The target, a barstar (barnase inhibitor) domain-containing protein from Xanthomonadales: MSSTIDFADAQRNGAYLVGETDLDTLDAAAHDEGHLVRRISLAGCRDKSDLLQRIAKSLAFPATFGANWDALADCLGDLGWLPQAGGYAWLFDHADELRDASENDFDVLCDALDDACKRWKDRGTPCFAFLALPDDAFTSR

The starting design, a 65-residue minibinder: RRRDFRELEAETADDLQRALDEAERAGRGVFFFIQSSNGRPYALSYDTARRALDEYRREAEEERR

Structure prediction before any mutation:
Amino acid sequence: MSSTIDFADAQRNGAYLVGETDLDTLDAAAHDEGHLVRRISLAGCRDKSDLLQRIAKSLAFPATFGANWDALADCLGDLGWLPQAGGYAWLFDHADELRDASENDFDVLCDALDDACKRWKDRGTPCFAFLALPDDAFTSR
Amino acid sequence: RRRDFRELEAETADDLQRALDEAERAGRGVFFFIQSSNGRPYALSYDTARRALDEYRREAEEERR
Repeated sequence: MSSTIDFADAQRNGAYLVGETDLDTLDAAAHDEGHLVRRISLAGCRDKSDLLQRIAKSLAFPATFGANWDALADCLGDLGWLPQAGGYAWLFDHADELRDASENDFDVLCDALDDACKRWKDRGTPCFAFLALPDDAFTSR
Repeated sequence: RRRDFRELEAETADDLQRALDEAERAGRGVFFFIQSSNGRPYALSYDTARRALDEYRREAEEERR
């Protein structure tokens, strides 16, 4: 019970690490729940500028997006330009490539996503971010 | 290399075992979370969580020898 995620319930809103194989399963489950699902590929992503552009494109951020962390936080907490949905799921594929290139940018991204998802929790809206790492990151040594 | 997933601790493994047993009755596709050594939670499918628990149990048995 306490170790499960219910996509219909905002109590577990947040940013999560996930294995590559499990990302597709999460994608299907979030769609089945009626959530707005967007995938953001981080393949070849090496810095903050590239990262923010990929997010802005995938989530259709307004043209006034300032391409900085504060602007990201504002947009992730708004989402008013997107279609109405029961909740949100953001799926970051190949997130290890960003982490390997810039661990600081990866850490700030995770914190920004988690903070935004927690703000949606306060509003009662499910919101989950999943950052995919290679599957071998989730097996025992 | 930096570890992304720390080994399960006994209390977490027992909680995970209970959750997996309950989920088996309710069906698959339920997702679990585990706190990592770097403080970020992981989301796991049933199959991935079962595999992680099996590995933990196997290693714990070897240590008791």

The site centres on two target strands. The binder pairs its backbone with Ser3 and Ile5 along one and Leu17 on the other, while its side chains cover a hydrophobic surface that includes the target's Phe7, Tyr16, Leu26 and Phe138. Around this lie polar target residues: Asp22, Arg99, Asp107, Asp111 and Ser140. All structures and outcomes here are model predictions, untested by experiment.

The first candidate changes the binder's phenylalanine 33 to asparagine, alanine 43 to isoleucine and threonine 48 to arginine. Together, these are a large predicted setback for binding. Phe33 and Ala43 originally both touch the target's Tyr16, and Thr48 hydrogen-bonds to its Asp22. The variant cannot be placed reliably, so its new contacts are unknown.

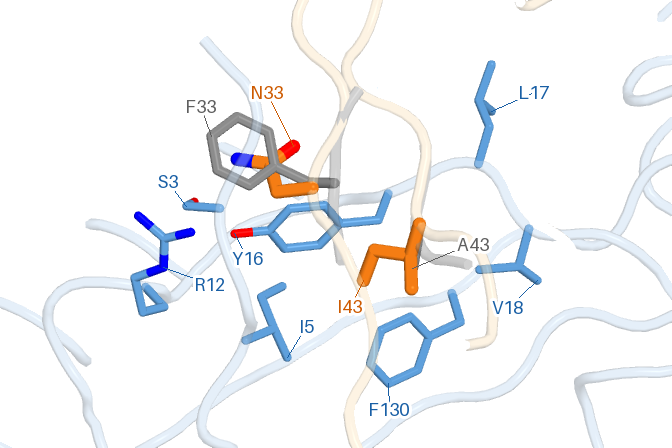
Alanine 43 to isoleucine and phenylalanine 33 to asparagine, with old side chains gray, new ones orange, and target residues including Ser3 and Tyr16 blue. The close-ups each come from a single predicted structure, whose polar contacts are dashed; the text goes by what most predictions agree on, which may be fewer bonds.

Changing glutamate 7 to aspartate and proline 41 to isoleucine is predicted to reduce affinity. Position 7 has no lasting contact either way, and Ile41 keeps proline's contacts with target Tyr16 and Leu17. However, the binder shifts, and its Phe31 loses a backbone hydrogen bond to target Ile5, which may explain the cost.

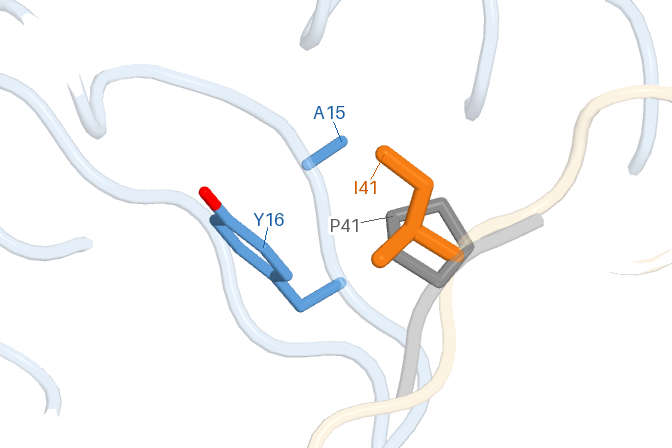
Proline 41 to isoleucine, beside target Ala15 and Tyr16.

With arginine 2 to proline, arginine 3 to aspartate and arginine 40 to tyrosine, predicted affinity sinks far below the starting design's. No dependable bound structure emerges. Removing Arg2 should ease repulsion from target Arg99, but tyrosine cannot replace Arg40's salt bridges to target Asp107 and Asp111, plausibly the greater effect.

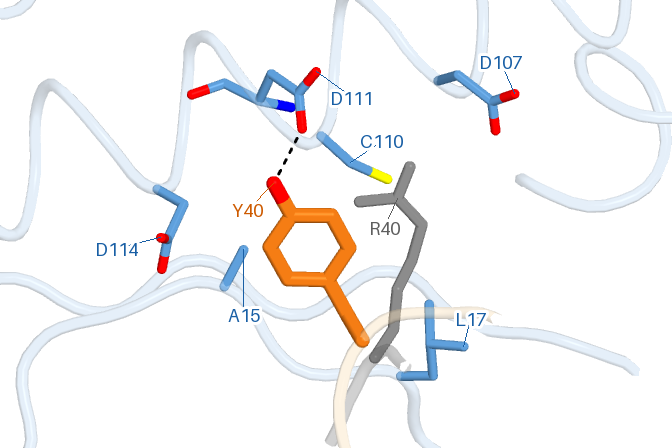
Arginine 40 to tyrosine, with target Leu17, Asp107, Cys110 and Asp111.

Next come phenylalanine 33 to alanine and alanine 43 to valine, and modelled binding is stronger than the starting design's. Ala33 keeps the backbone bond to target Ser3 and now touches Ile5 instead of Arg12 and Tyr16. Val43 stays against target Tyr16 and reaches Leu26. Shrinking one side chain while enlarging the other may let the strands fit better. Both substitutions carry forward.

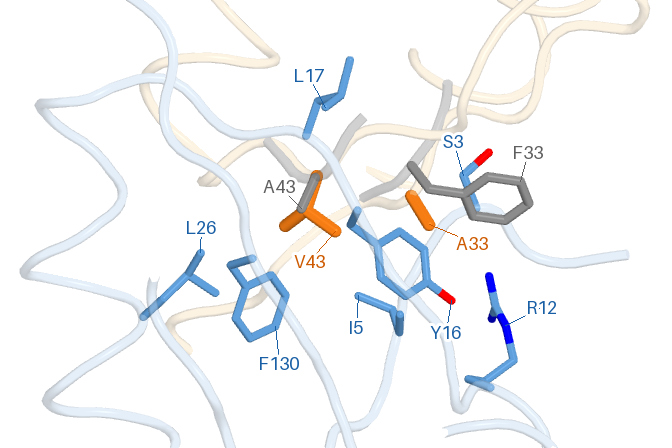
Alanine 43 to valine and phenylalanine 33 to alanine, among target Ile5, Tyr16 and Leu26.

Introduced into this new binder, phenylalanine 5 to leucine, leucine 44 to valine and glutamate 59 to alanine are an expected setback. The smaller residues at 5 and 44 no longer rest against target Phe138, and Ala59 gives up a salt bridge to target Arg141. Contacts gained elsewhere apparently do not compensate.

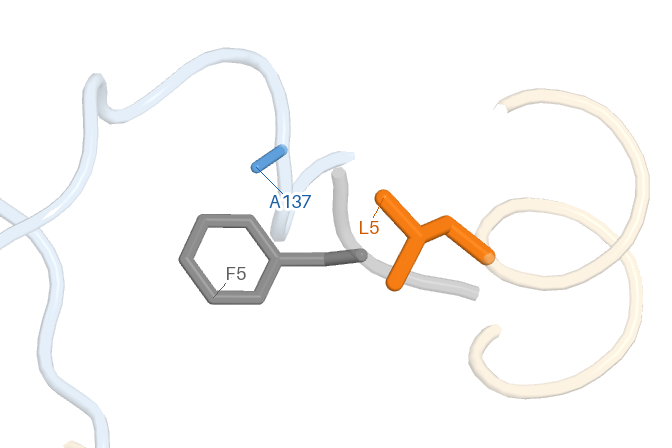
Phenylalanine 5 to leucine near target Ala137, with the old binder overlaid on the new pose.

A candidate changing phenylalanines 5, 31 and 32 each to tyrosine is computed to be affinity-reducing. The binder moves, and Tyr5 and Tyr32 make no lasting contact. Phe31 nestles among target Phe7, Thr25, Leu26 and Ala29, whereas Tyr31 only grazes the surface. That largely nonpolar patch may be a poor home for a hydroxyl.

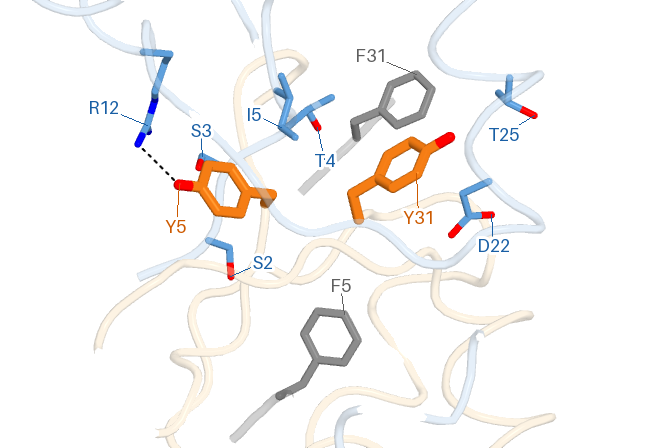
Phenylalanines 31 and 5 to tyrosine, with target Ser3, Ile5 and Thr25.

With phenylalanine 31 to glutamine and glutamate 59 to serine, expected affinity falls far below that of the best design so far. The variant has no trustworthy placement. A polar amide probably cannot stand in for the ring against target Phe7 and Leu26, and serine lacks the charge that pairs with target Arg141.

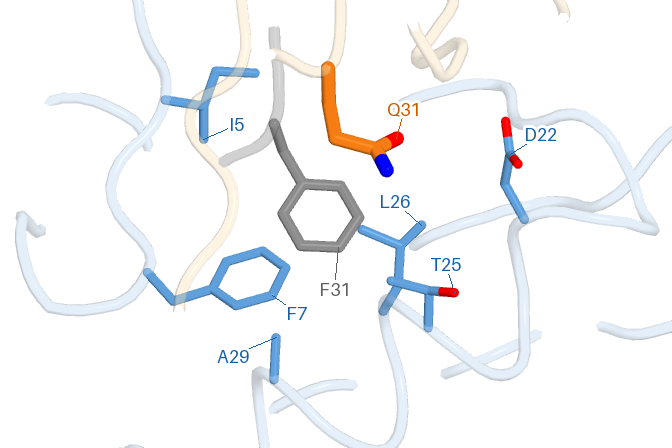
Phenylalanine 31 to glutamine, with target Phe7, Thr25, Leu26 and Ala29.

For arginine 3 to lysine, phenylalanine 5 to methionine and glutamate 7 to arginine, predicted binding is on par with the best design so far. Met5 trades target Leu17, Ala137 and Phe138 for Thr139, while Lys3 and Arg7 merely brush the target. The binder's Arg6 now meets target Phe138, suggesting that this loop can rearrange to compensate. The substitutions are not kept.

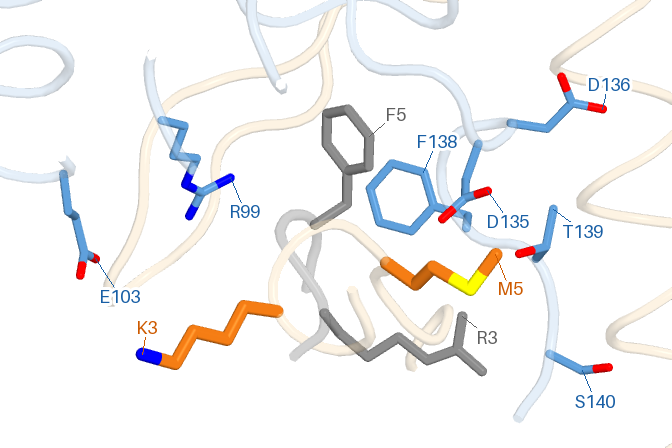
Phenylalanine 5 to methionine and arginine 3 to lysine, near target Arg99, Phe138 and Thr139.

Aspartate 4 to threonine, phenylalanine 5 to tyrosine and tyrosine 42 to lysine make a neutral change for modelled binding. Thr4 loses the salt bridge to target Arg99, and Tyr5 moves to target Thr139. Lys42 preserves contact with target Leu17 and Phe138, presumably through its long hydrocarbon stem. The contacts do not explain why losing the salt bridge is tolerated. This candidate is also set aside.

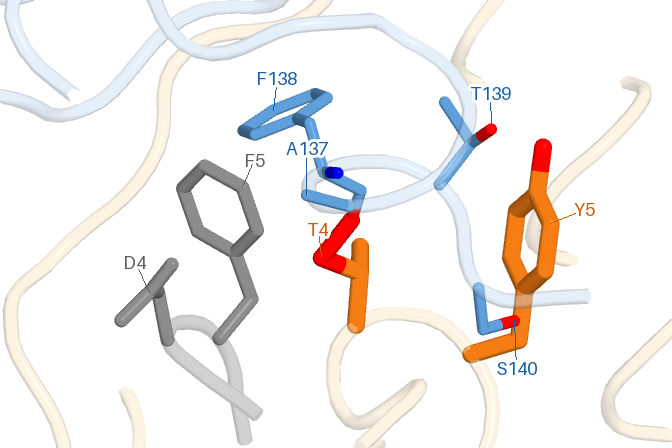
Phenylalanine 5 to tyrosine and aspartate 4 to threonine beside target Ala137 to Ser140, with the old binder overlaid on the new pose.

Pairing phenylalanine 31 to leucine with glutamate 59 to histidine is predicted to lower affinity. Leu31 retains the backbone bond to target Ile5 and touches Phe7 and Leu26, but no longer reaches Thr25 or Ala29. His59 loses the salt bridge to target Arg141. Either loss could be responsible.

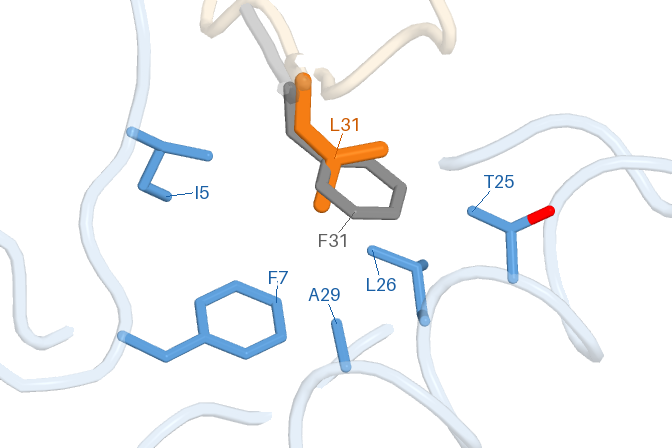
Phenylalanine 31 to leucine, with target Ile5, Phe7, Thr25, Leu26 and Ala29.

With phenylalanine 32 to isoleucine, proline 41 to leucine and alanine 52 to valine, computed affinity rises above that of the best design so far. Ile32 only skims target Ser3, where the ring lay, and Leu41 keeps proline's contacts. The gain may come from Val52, which newly reaches target Phe138, or from the binder's first helix, where Leu16 and Ala19 now meet target Ser2. All three substitutions carry forward.

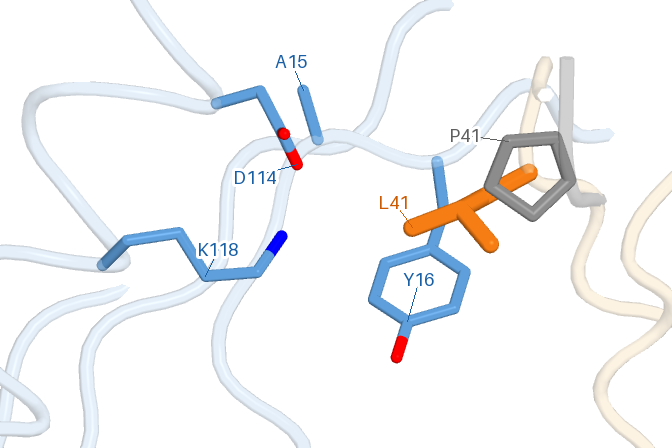
Proline 41 to leucine, with target Ala15, Tyr16, Asp114 and Lys118.

In this updated binder, phenylalanine 5 to methionine, alanine 33 to leucine and glutamate 55 to arginine are a large predicted setback. Met5 still touches target Phe138, but Leu33 contacts target Tyr16 instead of Ile5 and the binder shifts, perhaps from crowding. Arg55, on the second helix, also loses glutamate's hydrogen bonds to target Ser140.

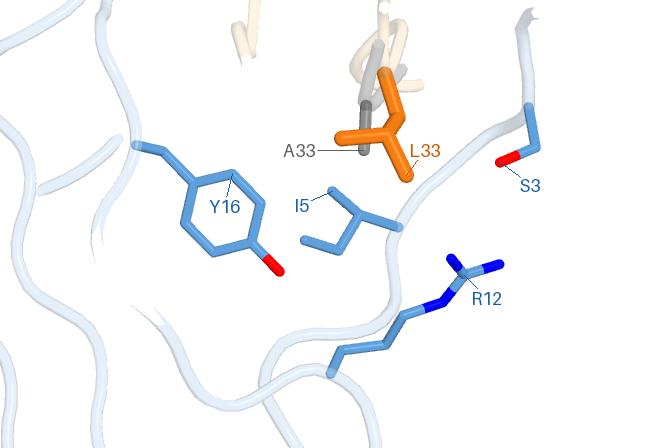
Alanine 33 to leucine, with target Ser3, Ile5, Arg12 and Tyr16.

Aspartate 4 to glutamate, arginine 6 to lysine and glutamate 55 to aspartate are together computed to be affinity-enhancing. The longer Glu4 keeps the salt bridge to target Arg99, lies against Leu133, Ala137 and Phe138, and adds a backbone bond to Ala137. Asp55 still hydrogen-bonds to target Ser140, now joined by the binder's Arg58, while position 6 stays off the interface. Every charge is preserved, so the benefit probably comes from fit. All three are kept.

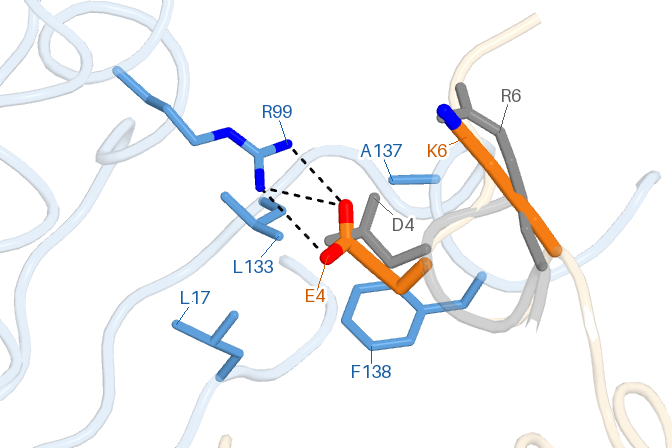
Aspartate 4 to glutamate and arginine 6 to lysine, with target Arg99, Leu133, Ala137 and Phe138.

Changing glutamate 4 to alanine, glutamate 22 to arginine and aspartate 55 to methionine drops predicted affinity far below that of the best design so far. Ala4 lets go of target Arg99 and its surroundings, and Met55 exchanges hydrogen bonds to target Ser140 for contact with Thr139. Arg22 leaves target Thr4 to bond with Ser2's backbone, apparently too little to offset those losses.

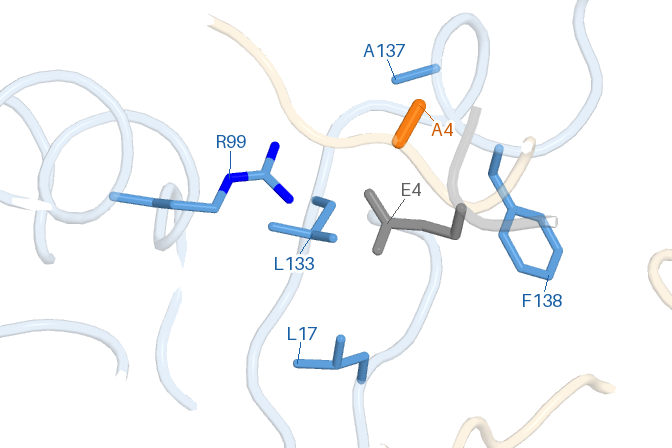
Glutamate 4 to alanine, with target Arg99, Leu133, Ala137 and Phe138.

For isoleucine 32 to valine, alanine 33 to phenylalanine and aspartate 55 to glutamate, modelled binding is much weaker than that of the best design so far. There is no reliable complex to inspect. Restoring a ring where Ala33 meets target Ile5 may cause crowding now that the binder has Val43, although the starting design accommodates that ring alongside Ala43.

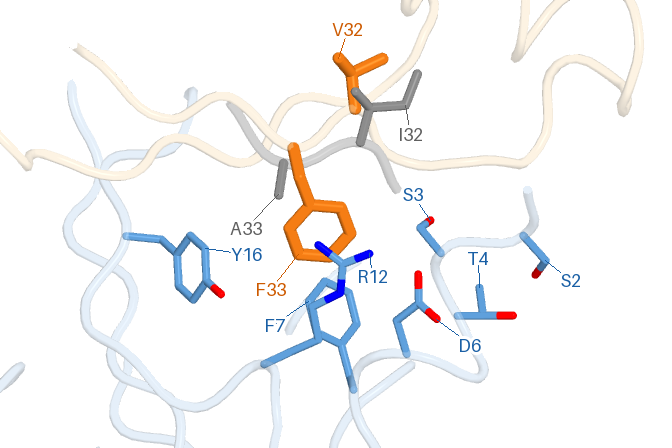
Alanine 33 to phenylalanine and isoleucine 32 to valine, with target Ser3, Thr4, Arg12 and Tyr16.

Isoleucine 32 to tyrosine, isoleucine 34 to valine and aspartate 55 to glycine are a severe setback for expected binding. Positions 32 and 34 lose their light touch on the target's N-terminal strand, and glycine has no side chain to offer target Ser140. The binder shifts, and its Ala19 and Glu22 lose their contacts with that strand too.

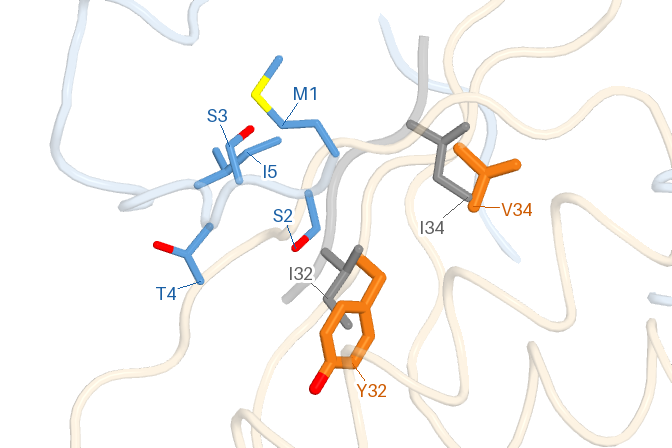
Isoleucine 32 to tyrosine and isoleucine 34 to valine, along target Met1 to Ile5.

Combining glutamate 4 to arginine with isoleucine 34 to phenylalanine is predicted to reduce affinity sharply. Phe34 sits more firmly against target Ser2, but Arg4 keeps none of glutamate's contacts. Reversing the charge probably turns attraction to target Arg99 into repulsion.

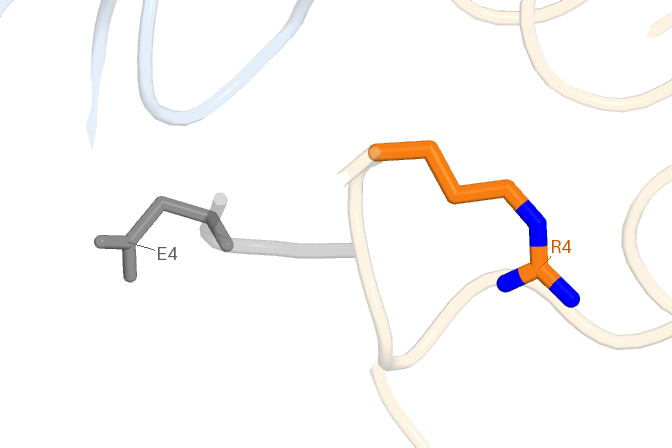
Glutamate 4 to arginine, with the old binder overlaid on the new pose and no target residue close enough to draw.

The best design overall carries Glu4, Lys6, Ile32, Ala33, Leu41, Val43, Val52 and Asp55. Its interface is confidently modelled, and it is predicted to bind far better than the starting design.

Its sequence: RRREFKELEAETADDLQRALDEAERAGRGVFIAIQSSNGRLYVLSYDTARRVLDDYRREAEEERR

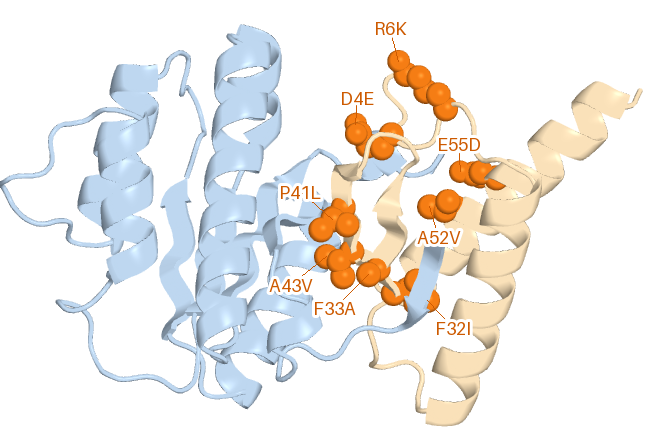
The whole final complex, with the target pale blue, the binder pale orange and side chains that differ from the start as orange spheres.

Against this target, the predictions favor backbone pairing: binder positions 31, 33 and 35 along the target's N-terminus, and 41 and 43 with its Leu17. They favor phenylalanine at 31 for the patch around target Phe7 and Leu26, a small alanine at 33 combined with valine at 43, and side chains at 42 and 44 with enough hydrocarbon to cover target Phe138. Binder position 5 appears more forgiving.

At the edges, the favored binder has glutamate at 4 for target Arg99, arginine at 40 for target Asp107 and Asp111, hydroxyls at 45 and 48 for target Asp22, and a carboxylate at 55 for target Ser140. Because the substitutions come in groups, each individual preference is an inference. With that caveat, the predictions argue against polar groups at 31, bulk at 33 alongside Val43, a positive charge at 4, and removing the charge at 40 or 55.